# Minibinder design against a bacterial nuclear transport factor 2 family protein

Target sequence: MDPSNQGVKPKLDGLITEFFRAVSFETGGVPPYETIRDLFIERALLIKNVGTTPEISSVDEFIRPREALVRSGTLARFHEAEVSESTLIFGNVAHRFSAYTKSGTSSGIAFEARGMITTQFINTPAGWKMSAMA

Starting binder, 85 residues: MSEKTYSLKLRDENGGFEITLKLTKEQLKKVLKAFGKELKKEDLEKQSVELTESSEEIEKVLLKVLNFNLSALSPSPSSSVEVKQ

Predicted starting complex, target first:
Amino acid sequence: MDPSNQGVKPKLDGLITEFFRAVSFETGGVPPYETIRDLFIERALLIKNVGTTPEISSVDEFIRPREALVRSGTLARFHEAEVSESTLIFGNVAHRFSAYTKSGTSSGIAFEARGMITTQFINTPAGWKMSAMA
Amino acid sequence: MSEKTYSLKLRDENGGFEITLKLTKEQLKKVLKAFGKELKKEDLEKQSVELTESSEEIEKVLLKVLNFNLSALSPSPSSSVEVKQ
């Protein structure tokens, strides 16, 4: 009976699924990184905070280095998927805490990684979009 | 015929991240040396080693020793630190 949450969760699920699909590719493939731009607001932030200093990127700043790694053959395969999540929705904003897996081959080395991602979403006139991912 | 590989699992000391790499014996030995460790006989029998190090050291060692750029592979490695907007 609360219409504020009806249909919202599947839209957020779809954004996350599409993001992970867009960064994933098999050997010899070309990942469709350009499709990622439509999932985010223009001023969205992608943040990596594993080292001493946070690395904060725009969507284009995220995409370009990955395109270069794929073109050079350095990144030969990559797969990323969400394995579990917790999502909170309040009006026109939402927060998601996800467990992920990553796997692939880079510089001739096979790897597998796991961790957590936080994602922020906002509802816009163009629909739900991601505003930050960390 | 194919080279035997060993699993190196590296955990961030803050607990937010882990990565497993499949390495040759020589690569594993070089990485362990960079962390001040020695490859032991039991590690060879298990075909695996697990280490916990700072995220900064993991990134530096993997890049320097293996030419493996951890930073470029992750849009958002897991972290407990909130992002200021």

The binder's second strand paired with the target strand from Ala110 to Arg114. Its third helix and the following loop met target Lys48, Val50 and Thr52, and helped cover a hydrophobic patch at target Ile109 and Phe111. All structures and effects on binding described here were computed, and none was measured in a laboratory.

## Variant 1

The binder mutations were Leu23 to Phe, Ser71 to Asn and Ser79 to Lys. Strand residue Leu23 had touched target Ile109. In the loop, Ser71 had packed against and hydrogen-bonded to target Lys48, and Ser79 had grazed target Met116.

The combination was predicted to diminish binding. Phe23 kept its contact, while Asn71 kept only the hydrogen bond. The larger side chains may have fitted less well.

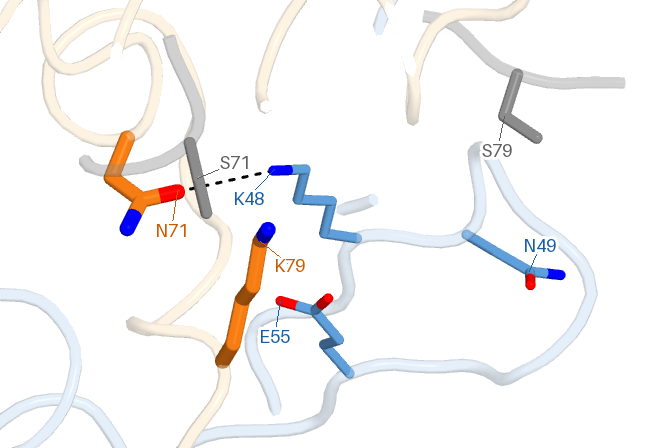
Ser71 to Asn and Ser79 to Lys near target Lys48 and Glu55, with old side chains gray, new ones orange and target residues blue. Each close-up shows one of several predicted models, with close polar atoms joined by dashes; the description keeps to bonds found in a majority of the models.

## Variant 2

Leu21 to Phe changed a binder strand residue resting on target Ile109 and Phe111. Pro77 to Val changed a loop residue that had brushed target Ile47, Lys48 and Ala134.

Predicted binding diminished. Phe21 retained both partners, but binder Lys22 and Leu23 lost their packing, suggesting that the ring disturbed the strand's fit.

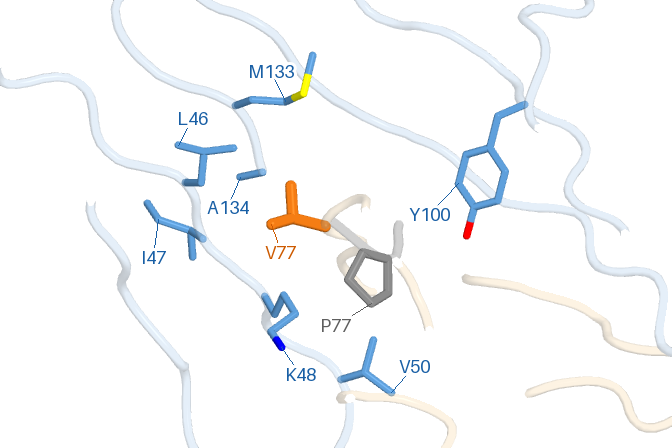
Pro77 to Val near target Ile47, Lys48 and Ala134.

## Variant 3

This variant combined Glu18 to Gln with Leu66 to Gln. Binder Glu18 had formed a salt bridge with target Arg114, and helix residue Leu66 had touched target Ile109.

The pair was predicted to diminish binding sharply. Gln18 preserved the strand pairing without the salt bridge, and Gln66 set a polar amide against the hydrophobic patch. Either could have been costly.

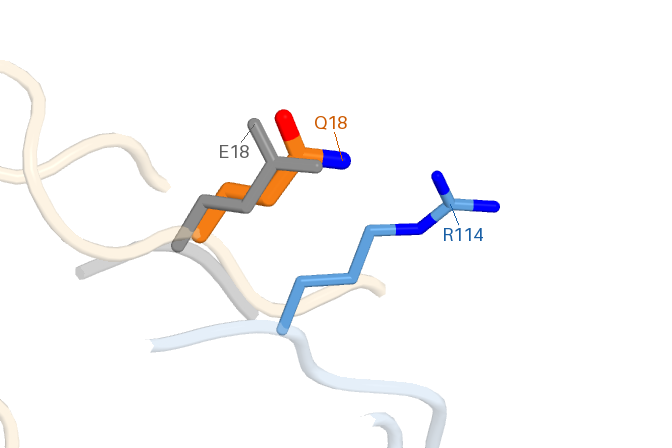
Glu18 to Gln beside target Arg114.

## Variant 4

Leu23 to Gly and Leu73 to Pro replaced two binder leucines, the first lying against target Ile109 and the second against target Ser106 and Phe111.

Binding diminished in the prediction, and the binder shifted. Gly23 made no lasting contact, and Pro73 moved to target Ile117 and Ala134. Stripping two leucines from the patch was a plausible cause.

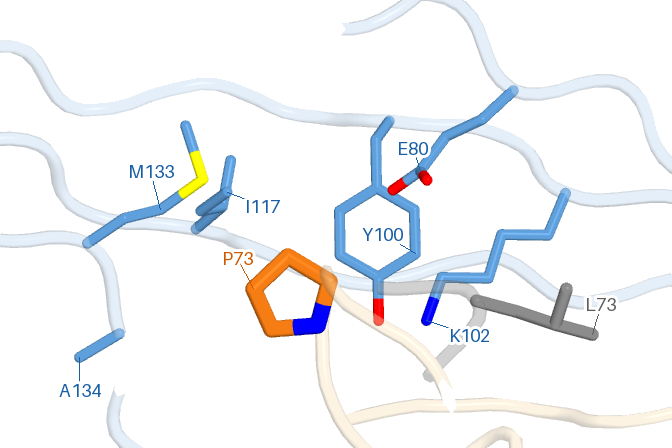
Leu73 to Pro near target Ile117 and Ala134, with the old binder overlaid on the new pose.

## Variant 5

The mutations were Glu59 to Gln, Leu66 to Gln and Gln85 to Ile. On the binder helix, Glu59 had formed a salt bridge with target Lys48, and Leu66 had touched target Ile109. Terminal Gln85 had no regular partner.

Modelled binding diminished greatly. The salt bridge disappeared, as did binder Ser71's hydrogen bond to the same lysine, while Gln66 stayed on the patch. Two large losses now shared Gln66, making it suspect without isolating it.

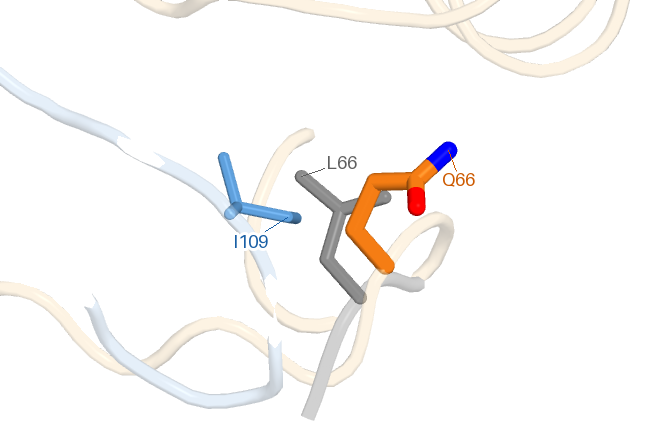
Leu66 to Gln beside target Ile109.

## Variant 6

Ser55 to Ala, Ser74 to Gln and Ser76 to Gly replaced three binder serines. Ser55 had touched target Val50 and hydrogen-bonded to its backbone, Ser74 had hydrogen-bonded to target Lys102, and Ser76 had grazed target Ile47 and Ile117.

These mutations were predicted to boost binding, and the variant became the running best. Ala55 kept the packing, while Gln74 and Gly76 made only glancing contacts. The contacts did not explain the gain, though glycine may have let the loop settle.

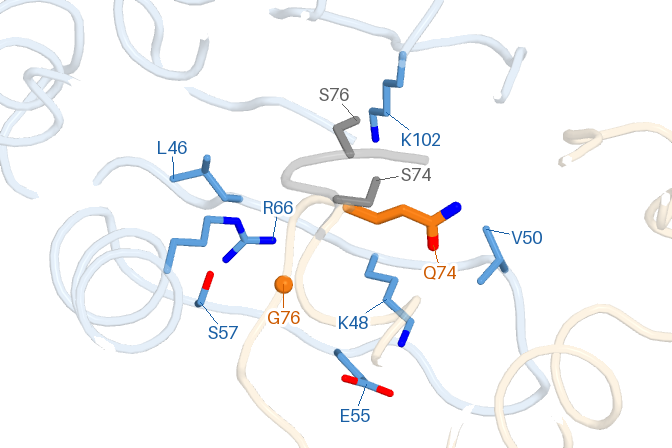
Ser76 to Gly and Ser74 to Gln near target Lys48, Arg66 and Lys102, with the old binder overlaid on the new pose.

## Variant 7

The binder loop received Ser71 to Trp, Ala72 to Arg and Pro75 to Ala. Ser71 had hydrogen-bonded to target Lys48, and the Ala72 backbone to target Arg66. Pro75 had made only light contacts.

The set was predicted to diminish binding severely. Trp71 leaned on the lysine, but both hydrogen bonds vanished. Their loss may have mattered, as may placing Arg72 near a target arginine.

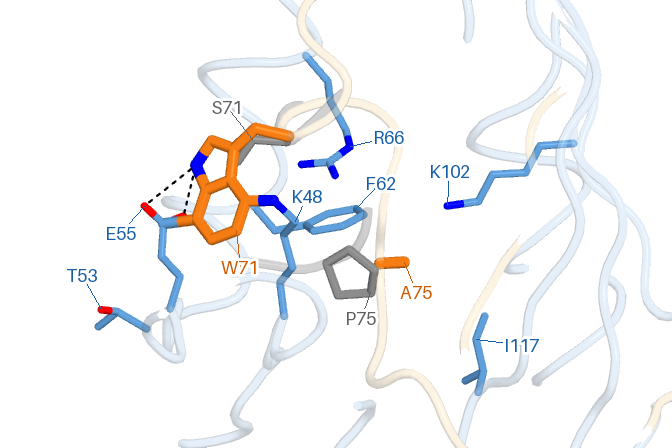
Pro75 to Ala and Ser71 to Trp near target Lys48, Phe62 and Arg66.

## Variant 8

Leu21 to Glu came with Glu59 to Arg. Binder Leu21 had covered target Ile109 and Phe111, and Glu59 had paired with target Lys48.

Computed binding diminished steeply. Glu21 lost target Phe111, and Arg59 found no steady partner. Charge on the hydrophobic patch and the broken salt bridge were both likely penalties.

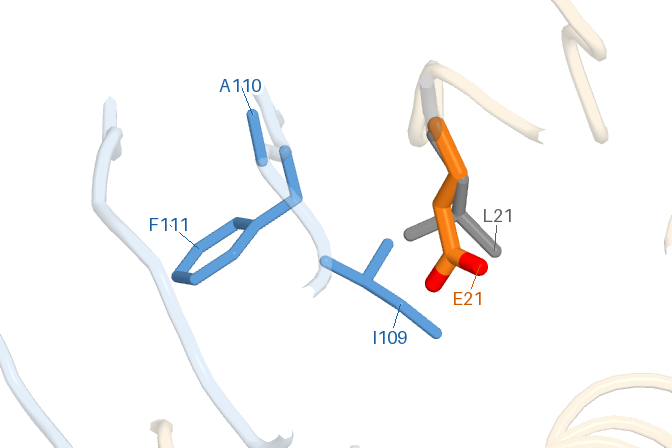
Leu21 to Glu beside target Ile109, Ala110 and Phe111.

## Variant 9

The mutations were Glu56 to Asp in the binder helix and Val81 to Pro in the loop. Glu56 had hydrogen-bonded to target Thr52, while Val81 had no lasting contact.

Together they were predicted to boost binding, and both joined the running best. Asp56 kept that bond, added another to the threonine's backbone and packed against target Gly51. The shorter acid seemed to suit this target loop, although Pro81, also without a partner, might have helped by stiffening the binder.

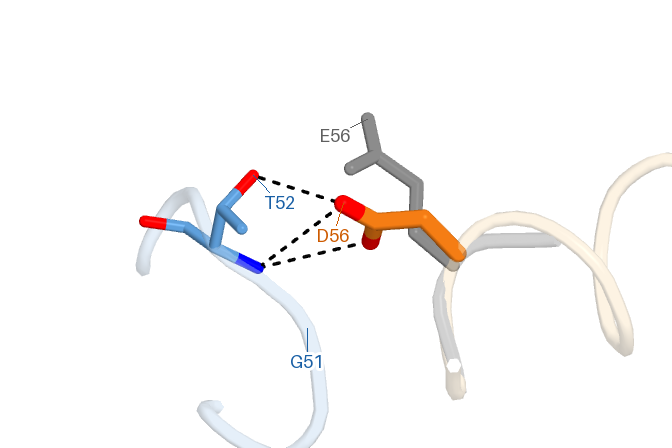
Glu56 to Asp beside target Gly51 and Thr52.

## Variant 10

Phe68 to Gly and Leu73 to Ser altered the binder loop. Phe68 had rested on target Ser106, Ile109 and Phe111, and Leu73 on target Phe78 and Phe111.

The pair was predicted to diminish binding greatly. Neither replacement held a contact, and the pose moved, suggesting that these hydrophobic side chains had anchored the loop.

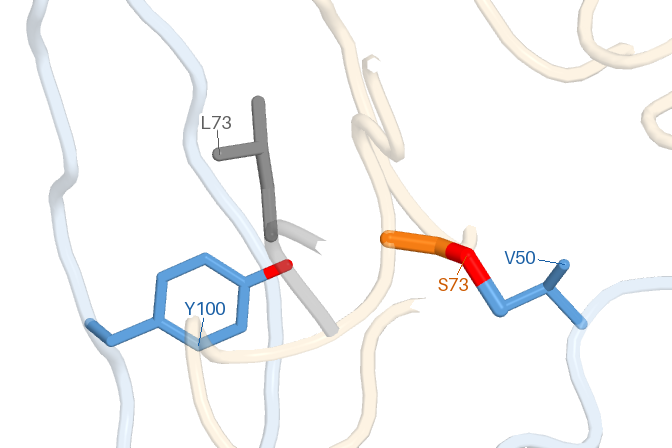
Leu73 to Ser with target Val50 and Tyr100, the old binder overlaid on the new pose.

## Variant 11

This variant combined Glu57 to Lys, Asn67 to Gly and Pro75 to Leu. Binder Glu57 had no regular partner. The backbones of Asn67 and Pro75 had hydrogen-bonded to target Ser107 and Lys48, respectively.

Predicted binding was essentially unchanged, so the running best stood. Gly67 kept its bond. Binder Leu75 lost its own but packed against target Ile47, Met133 and Ala134, perhaps an even trade.

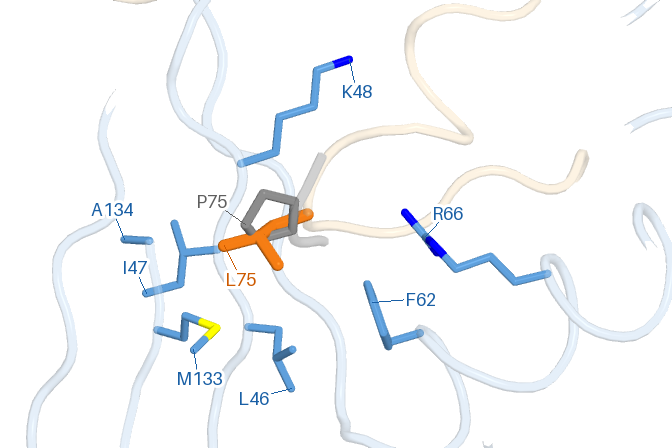
Pro75 to Leu near target Ile47, Met133 and Ala134.

## Variant 12

The mutations were Ala55 to Gln, Asp56 to Tyr and Ala72 to Trp. Binder Ala55 had touched target Val50, Asp56 had hydrogen-bonded to target Thr52, and the Ala72 backbone to target Arg66.

Modelled binding diminished, even though Trp72 packed widely, including against target Leu69, Phe78 and Phe111. Tyr56 lost the threonine bonds and binder Glu18 its salt bridge, which may have outweighed the added packing.

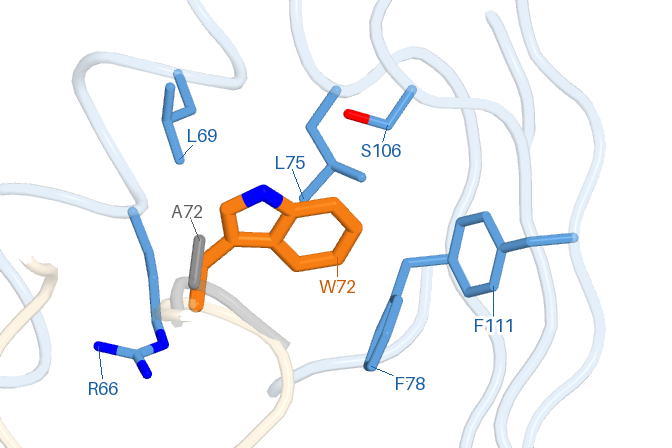
Ala72 to Trp among target Arg66, Leu69, Phe78 and Phe111.

## Variant 13

Gly16 to Arg, Thr20 to Glu and Glu59 to Phe came together. Binder Gly16 had brushed target Gly115 and Met116, Thr20 had paired backbones with target Glu112, and Glu59 had bridged to target Lys48.

They were predicted to diminish binding. Arg16 and Phe59 both reached target Val50, but this probably failed to offset the lost salt bridge or repulsion between Glu20 and target Glu112.

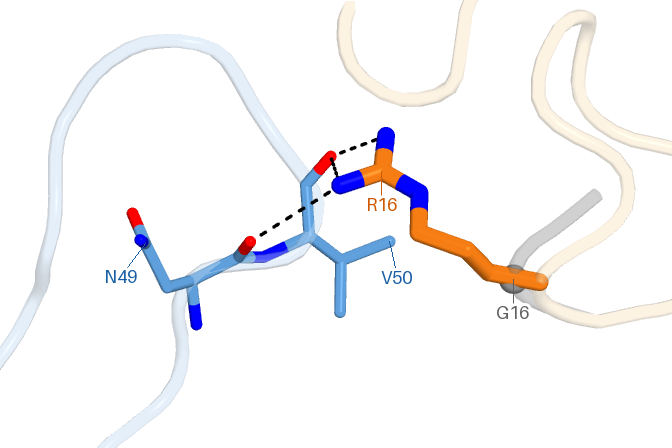
Gly16 to Arg beside target Asn49 and Val50.

## Variant 14

Glu57 to Lys and Pro75 to Leu returned, with Asn67 intact. Binder Glu57 had lacked a partner, while Pro75 had contacted target Lys48 and Ala134.

Computed binding held about level, and neither mutation was kept. The leucine again exchanged a backbone bond for packing. Comparison with variant 11 suggested that the side chain of binder Asn67 mattered little.

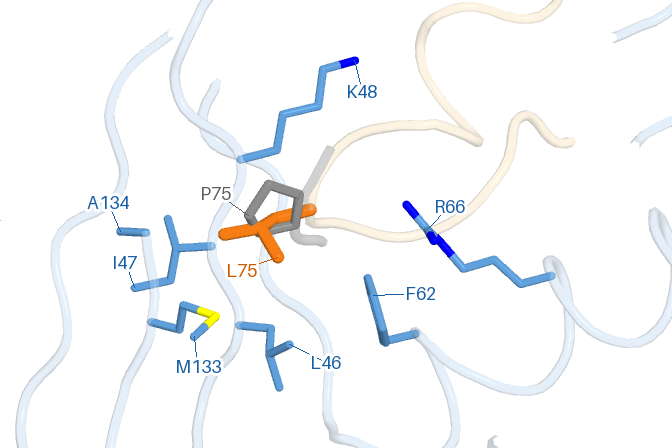
Pro75 to Leu near target Lys48, Phe62 and Met133.

## Variant 15

The binder received Lys22 to Arg, Lys41 to Glu and Val83 to Lys. Lys22 had paired with target Ala110, Lys41 on the second helix had no partner, and Val83 had grazed target Pro65.

Little changed in predicted binding, and the running best remained. Arg22 preserved the pairing and packing, and the other sites were probably too peripheral to matter.

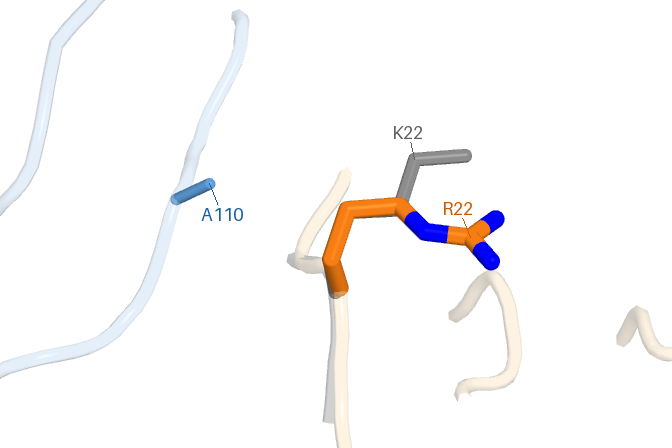
Lys22 to Arg beside target Ala110.

## Variant 16

Asp56 to Thr accompanied Ser80 to Val. Binder Asp56 had engaged target Gly51 and Thr52, whereas loop residue Ser80 had no steady contact.

The pair was predicted to diminish binding. Thr56 only skimmed the glycine and lost the hydrogen bonds, again suggesting that a carboxylate suited this position.

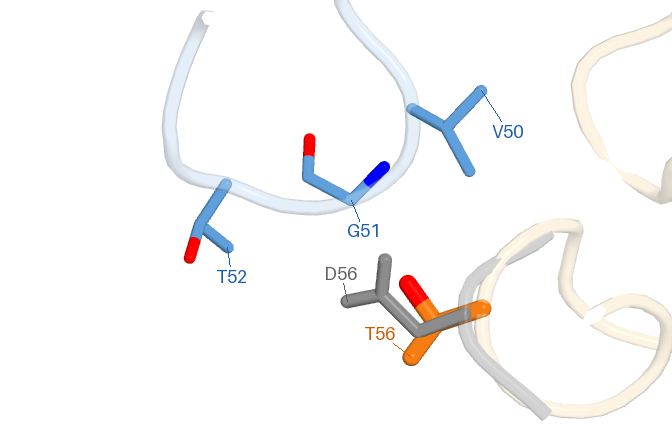
Asp56 to Thr beside target Val50, Gly51 and Thr52.

## The best design and what the target favored

Variant 9 was the overall best: MSEKTYSLKLRDENGGFEITLKLTKEQLKKVLKAFGKELKKEDLEKQSVELTESADEIEKVLLKVLNFNLSALQPGPSSSPEVKQ

It carried Ser55 to Ala, Glu56 to Asp, Ser74 to Gln, Ser76 to Gly and Val81 to Pro. Together these were predicted to boost binding greatly over the start, with a confidently modelled interface.

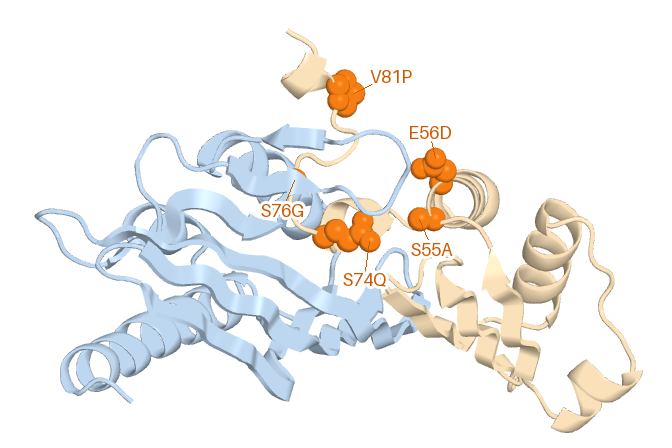
The final complex, with the target pale blue, the binder pale orange and side chains that differ from the start as orange spheres.

Because mutations came in groups, preferences at single positions remained inferences. The predictions favored a binder strand paired with target Ala110 to Arg114, and hydrophobic binder residues Leu21, Leu23, Leu66, Phe68 and Leu73 around target Ile109 and Phe111. They also favored three binder acids: Glu18 for target Arg114, Asp56 for target Thr52 and Glu59 for target Lys48. Small residues appeared to suit binder positions 55, 71, 72 and 76.

The predictions disfavored variants that put polar residues or glycine on the hydrophobic patch, enlarged the strand leucines, or gave up those acids, even in exchange for more packing.